# Designing a minibinder against an Alteromonas HPt domain-containing protein

The target was an HPt domain-containing protein from Alteromonas.

Target sequence: MSDDVLANAEPSELSAKPEKEPNQRLNALSDEYWQKDDAIERIMGDKALFTRVCDLYSQNAPEKFKLLEKAVEGQDFTQVQVLSLKLKGMSADIGAVQLQKEFEALWELSKVADWVKVKAQLPSIGDDLNTFLELLEVA

Starting minibinder: VRELRELLARLRAAVERGDDDEVRRLFYEAVSVFERSSNNDDDDEAVDLFFAIISLFRNYYSRQ

Here is the predicted structure of the unmutated complex.
Amino acid sequence: MSDDVLANAEPSELSAKPEKEPNQRLNALSDEYWQKDDAIERIMGDKALFTRVCDLYSQNAPEKFKLLEKAVEGQDFTQVQVLSLKLKGMSADIGAVQLQKEFEALWELSKVADWVKVKAQLPSIGDDLNTFLELLEVA
Amino acid sequence: VRELRELLARLRAAVERGDDDEVRRLFYEAVSVFERSSNNDDDDEAVDLFFAIISLFRNYYSRQ
Repeated sequence: MSDDVLANAEPSELSAKPEKEPNQRLNALSDEYWQKDDAIERIMGDKALFTRVCDLYSQNAPEKFKLLEKAVEGQDFTQVQVLSLKLKGMSADIGAVQLQKEFEALWELSKVADWVKVKAQLPSIGDDLNTFLELLEVA
Repeated sequence: VRELRELLARLRAAVERGDDDEVRRLFYEAVSVFERSSNNDDDDEAVDLFFAIISLFRNYYSRQ
């Protein structure tokens, strides 16, 4: 039961009217990083619940990422896989599609024990996580 | 935490049966159980279970 029909994550509706000019890159990054409306819809449009789930993500994802970094440093293959999947799922739940893809890629690399690539990807994923947390704070 | 584990198991079974009404009922029951105690926010297992419940519902709903 691993198939996720989110394969049609079509972004078109979210960018219907936002601004452009100097903030156009920020708006485009926001749409790319966060498919907020799609995520809300998948929990029956419950915005209050969605806000609550985002708060929990902000409270817990940084700690799980620290544990992931420690697991990579210690070459704990099983823990890297477990934490990568958890962070992927949490990111998908709130529509953090860039992070979802990044944690999935990390999980795939951990399955073949490519420690060089796993270690190489962590700094950029950490940067993206921090950027996303800032987006959650502003939203 | 034990109640959340039980609800996740029941939710999985309802999803497997395709019982839409039971899936929605169990989902919101699980939300209610999680929110009854502020201690759950700081309980790693409770948070993990809650996100697993959200993910299961999200995946089921996206099939609809």

All structures and binding outcomes described here are computational predictions, and none comes from an assay.

## The contacts with target M44, R52 and D93

The first mutant carried R24→K in the binder's second helix, where the arginine lay against target M44. Predicted affinity was essentially unchanged, and the starting design remained the current lead. The lysine still reached M44, although binder Y61 lost touch with target E41. Both side chains have a long hydrocarbon stem, which was probably all the methionine needed.

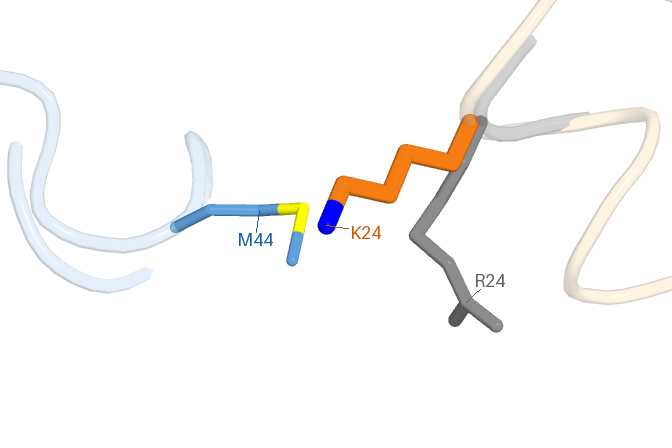
R24→K beside target M44, with the old side chain in gray, the new one in orange and target residues in blue. Each close-up shows one of several predicted models, with close polar atoms joined by dashes; the text follows the consensus of the predictions, so the two can differ.

S55→P replaced a serine in the binder's fourth helix that hydrogen-bonded to target D93. This mutant was a poorer predicted binder and was dropped. Proline touched D93 without bonding to it, and the binder shifted, losing the salt bridge from its D41 to target R52. Proline lacks a hydroxyl and strains helices, and either property could account for the decline.

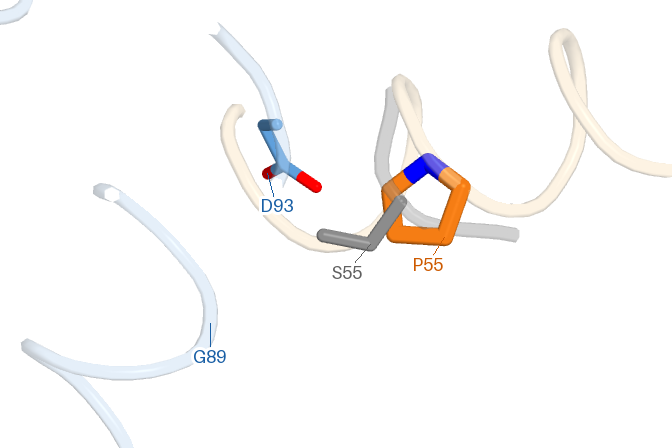
S55→P with target G89 and D93.

The next mutant combined Y28→R, E35→F and Y61→M. In the binder, Y28 had touched target M44 and hydrogen-bonded to D46, E35 had formed a salt bridge with target R52, and Y61 had rested on target E41 and R42. Predicted affinity increased, and this became the current lead. Binder R28 kept the M44 contact, F35 lay across target R52 and L56, and M61 only grazed target R42. Covering an arginine stem and a leucine with a ring may have been worth more than an exposed salt bridge, but no substitution was isolated to take the credit.

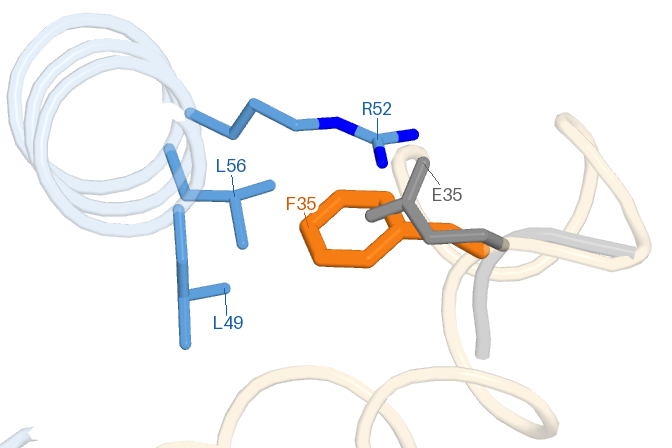
E35→F with target L49, R52 and L56.

## The hydrophobic surface from target M44 to M90

F27→K, R28→L and F34→Y were made together in the binder's second helix. F27 had covered target M44 and L49, R28 had touched M44, and F34 had leaned on target L56. Predicted affinity decreased sharply, and the mutant was discarded. Binder Y34 still met L56, but K27 only brushed target I43 and L49, and L28 found no lasting partner. Putting a charge in place of a ring on this hydrophobic patch was a plausible cause, though the other substitutions may have contributed.

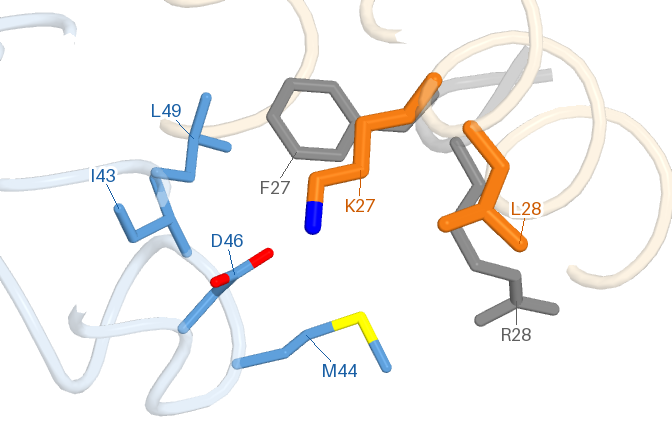
F27→K and R28→L with target I43, M44, D46 and L49.

In the fourth helix, F50→Y, F51→E and S55→D came next. Binder F50 had touched target L56, F51 had nestled among target V53, L56, Y57, M90 and D93, and S55 had bonded to D93. The result was a far poorer predicted binder, which was rejected. No reliable bound arrangement emerged, so its contacts could not be read. On chemical grounds, a glutamate in a largely hydrophobic pocket and an aspartate beside target D93 would both be costly.

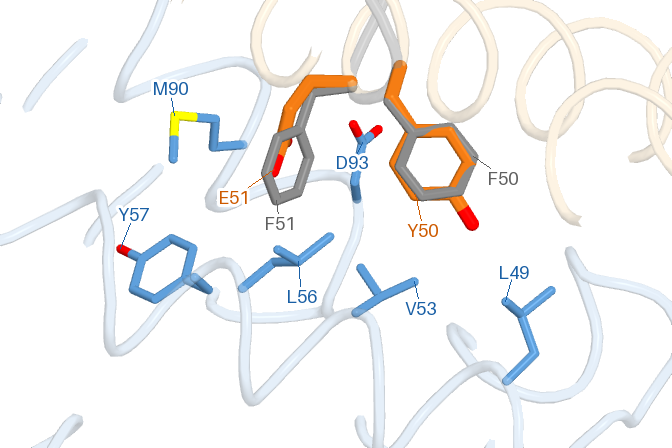
F51→E and F50→Y laid onto the earlier design's pose, with target L49, V53, L56, Y57, M90 and D93.

## The edge around target R42

F57→M altered a binder ring that sat against I43 and M44 in a target loop. The mutant was a better predicted binder and took over as the current lead. The methionine touched only M44, but other contacts developed: binder R24 returned to M44, M61 settled against target R42, and S62 hydrogen-bonded to R42. A slimmer, flexible side chain apparently let the end of the helix sit closer to the target.

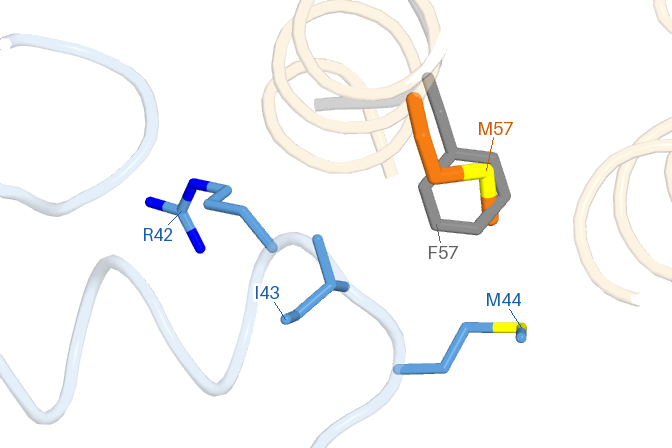
F57→M with target R42, I43 and M44.

One helical turn along, M61→F replaced a binder methionine that now touched both R42 and M44 of the target. Predicted affinity fell steeply, so methionine stayed. The ring kept the R42 contact but missed M44. A flexible chain may have fitted between these residues better than a rigid ring, although that lost contact hardly explained so large a drop.

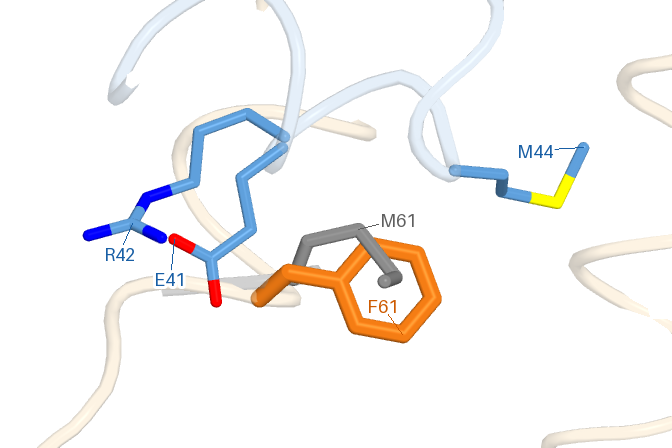
M61→F with target E41, R42 and M44.

## Target D93 and the neighboring pocket

I54→N, S55→Y and R58→T changed the binder residues around target D93. I54 had leaned on it, S55 had hydrogen-bonded to it, and R58 had formed a salt bridge with it while touching target R42 and A92. This mutant was a much poorer predicted binder and was set aside. Binder N54 still touched D93, Y55 reached target G89 and A92 with a backbone hydrogen bond to D93, and T58 touched R42 and hydrogen-bonded to D93. The salt bridge was gone, as was the bond from binder S62 to R42. Neutral contacts may have been a poor replacement for charge pairing.

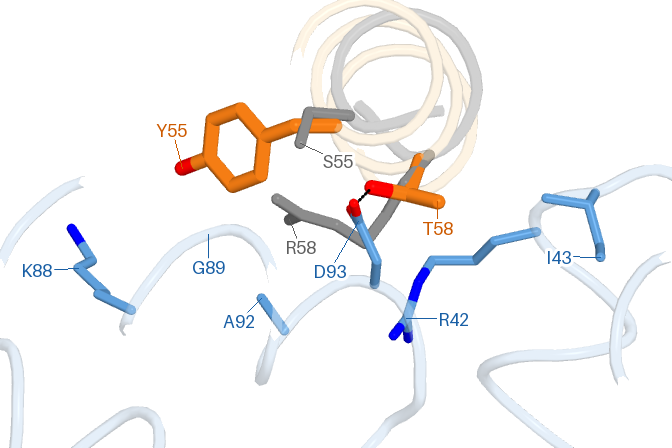
R58→T and S55→Y with target R42, G89, A92 and D93.

F51→I was a lone substitution of the binder ring seated among target V53, L56, Y57 and M90. Predicted affinity decreased greatly, and phenylalanine was retained. Isoleucine reached only M90, and binder F35 also lost target L56. Hydrophobicity alone was evidently insufficient, as the pocket seemed to need the length and breadth of the ring.

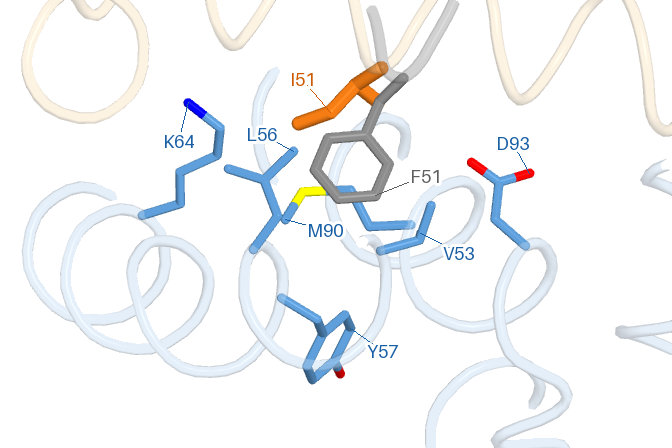
F51→I with target V53, L56, Y57 and M90.

Another mutant joined D48→N, F51→L and M61→Y. Binder D48 had formed salt bridges with target K64 and K86, F51 had filled its pocket, and M61 had touched target R42 and M44. The combination was a far poorer predicted binder and went no further. Its placement on the target was too uncertain to assign contacts. Shrinking residue 51 and putting a ring at 61 each resembled an earlier harmful change, so the cost of neutralizing D48 could not be separated out.

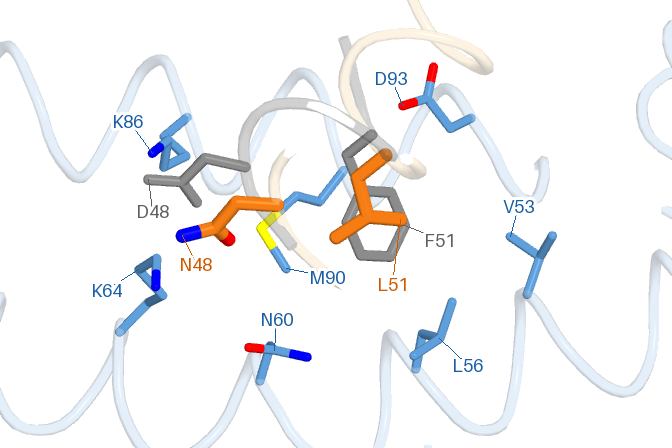
F51→L and D48→N with target V53, L56, K64, K86 and M90.

V47→G, F50→L and R58→E followed. Binder V47 had met target N60, F50 had met target L56, and R58 had paired with target D93 beside R42 and A92. A large decrease in predicted affinity ruled this mutant out. Binder G47 scarcely reached L56, L50 moved to target L49 and V53, and F35 lost L56. Binder E58 gained a salt bridge with R42 but brought its negative charge close to D93. That repulsion, thinner coverage of L56 and glycine's weak helix-forming tendency could all have contributed.

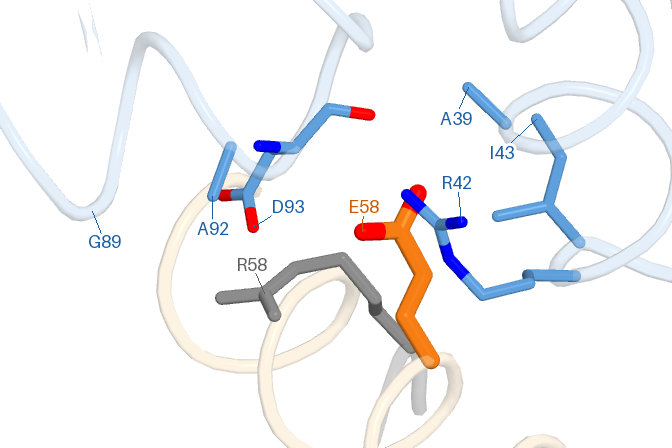
R58→E with target R42, I43, A92 and D93.

The next substitutions were S55→T, M57→F and N59→E. Binder S55 had bonded to target D93, M57 had touched target M44, and N59 had made no lasting contact. Predicted affinity decreased, leaving the current lead in place. Threonine preserved the hydrogen bond, and E59 stayed clear of the target. The restored F57 regained target I43, but the contacts of binder R24, M61 and S62 that had arrived with M57 disappeared. This reversal suggested that position 57 was responsible, without clearing the other substitutions.

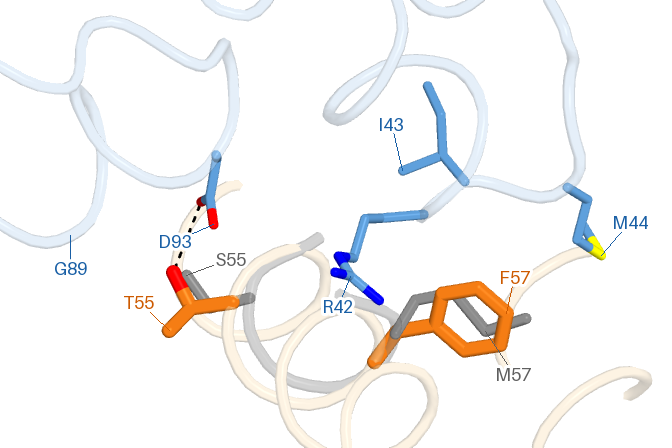
M57→F and S55→T with target R42, I43, M44 and D93.

## The rim of the interface and the binder's first helix

D41→E lengthened an acidic residue in the binder's third helix, which by then touched target L56 and no longer paired with R52. The mutant was a better predicted binder and became the current lead. Glutamate touched the same leucine, so the contacts did not explain the gain. Its extra methylene or its greater preference for helices may have helped.

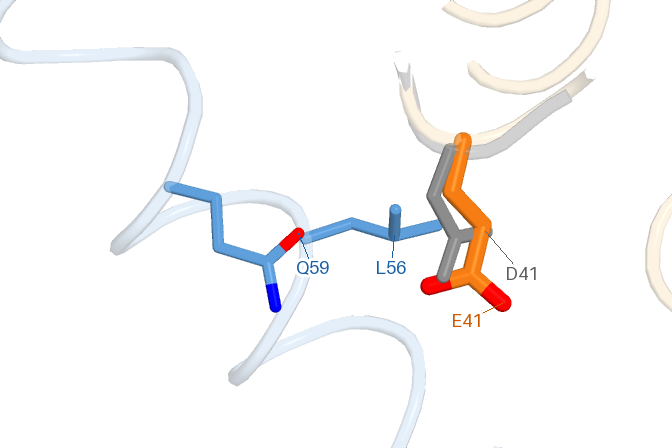
Binder D41→E with target L56 and Q59.

S62→A removed the hydroxyl from a binder serine that touched and hydrogen-bonded to target R42. Predicted affinity held about level, and serine was kept. Alanine stayed against R42 without the bond. This exposed hydrogen bond was therefore probably worth little, and was unlikely to have been the main benefit of F57→M.

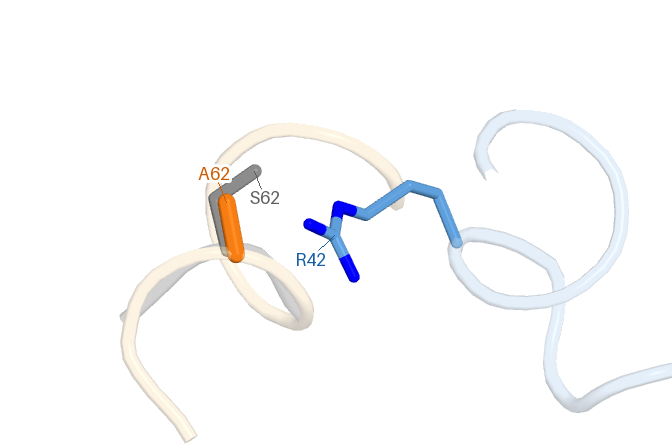
S62→A with target R42.

R12→Q, R24→K and I54→V were then combined. Binder R12, in the first helix, had no lasting target partner, while R24 touched target M44 and I54 touched target D93. This mutant was a comparable predicted binder and was not adopted. Q12 remained out of contact, and K24 and V54 kept their predecessors' partners, which was consistent with the neutral result.

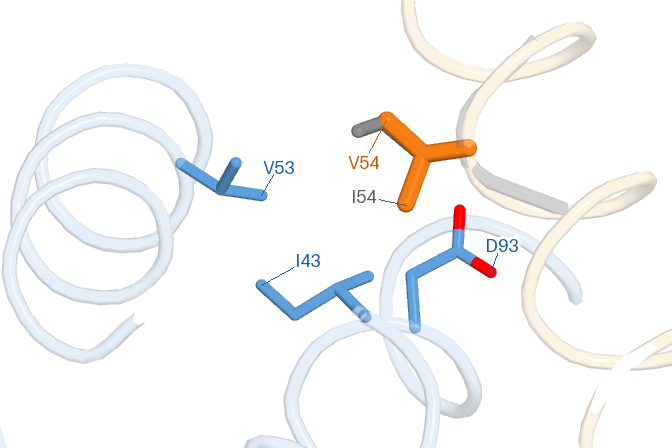
I54→V with target I43, V53 and D93.

I54→V was also made alone, shortening the binder side chain that leaned on target D93. Predicted affinity showed no real change, and isoleucine stayed. Valine still reached D93, so the extra carbon appeared dispensable. The result also argued against a large effect of this substitution being masked in the previous mutant.

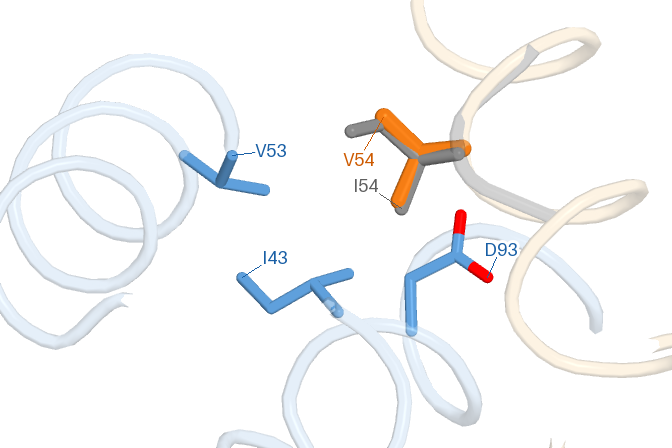
The lone I54→V substitution with target I43, V53 and D93.

## The target's I43–M44 loop and the binder's far side

F27→I replaced the binder ring that spanned target I43, M44 and L49. This was a poorer predicted binder, so F27 was retained. Isoleucine held only M44, while binder M57 picked up I43. As at position 51, a shorter, branched side chain seemed unable to cover what the ring had covered.

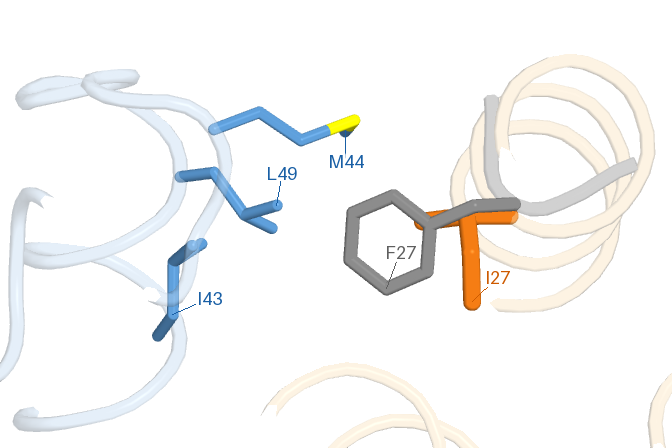
F27→I with target I43, M44 and L49.

R24→Q, R58→F and M61→E made up the next mutant. Binder R24 had touched target M44, R58 had paired with target D93 and touched R42 and A92, and M61 had spanned target R42 and M44. Predicted affinity dropped a long way, and the mutant was discarded. Binder Q24 kept M44, F58 lay against target A39, R42 and D93, and E61 touched only R42. The likely costs were the lost salt bridge and the lost methionine contact, in unknown proportions.

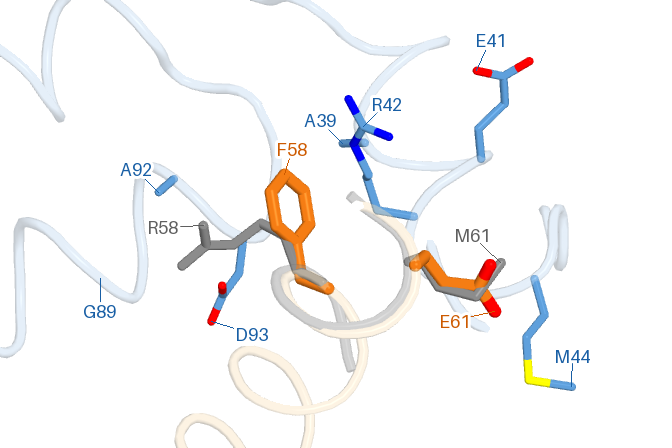
R58→F and M61→E with target A39, R42, M44, A92 and D93.

E16→A changed a glutamate in the binder's first helix that made no lasting contact with the target. The mutant was neither a better nor a poorer predicted binder, and the current lead stood. Alanine also lay away from the target and suits helices, so it probably disturbed little.

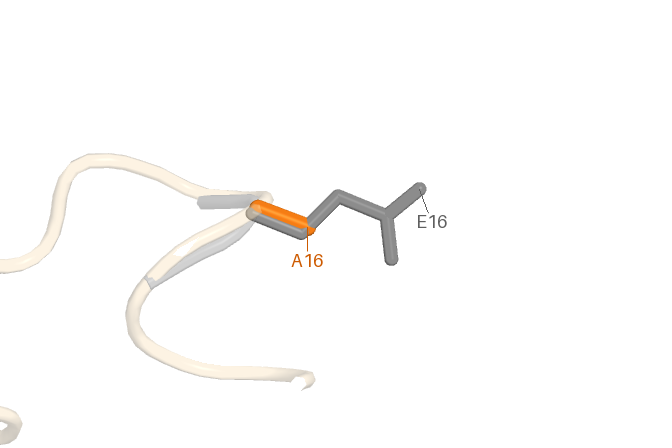
E16→A, with no target residue close enough to be drawn.

## The complete interface

The best design carried Y28→R, E35→F, D41→E, F57→M and Y61→M. It was a far better predicted binder than the starting design, with a confidently modelled interface in which binder R28 also formed a salt bridge with target D46.

Final minibinder: VRELRELLARLRAAVERGDDDEVRRLFREAVSVFFRSSNNEDDDEAVDLFFAIISLMRNYMSRQ

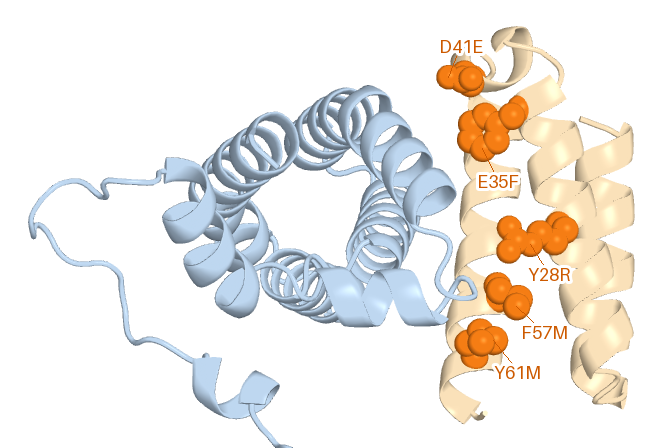
The whole final complex, with the target in pale blue, the binder in pale orange and the side chains that differ from the start as orange spheres.

The predictions favored broad hydrophobic coverage of this target. The clearest requirements were phenylalanine at binder position 51, in the pocket of target V53, L56, Y57 and M90, and at position 27, across target I43, M44 and L49. Isoleucine fell short at both. Binder F34, F35 and F50 surrounded target L56, though none was tested alone, and glutamate was preferred to aspartate beside them at binder position 41.

Near target R42 and M44, the predictions favored flexible methionines over phenylalanines at binder positions 57 and 61. Target D93 was best served by a small hydrogen-bond donor at binder position 55 and arginine at 58, and target K64 and K86 were paired with binder D48. The evidence for R58 and D48 came only from combined substitutions.

Conservative changes at binder positions 24, 54 and 62 were tolerated, as were those tried in the first helix. The predictions argued against proline at position 55 and, less directly, against charges on the hydrophobic surface or acidic side chains beside target D93.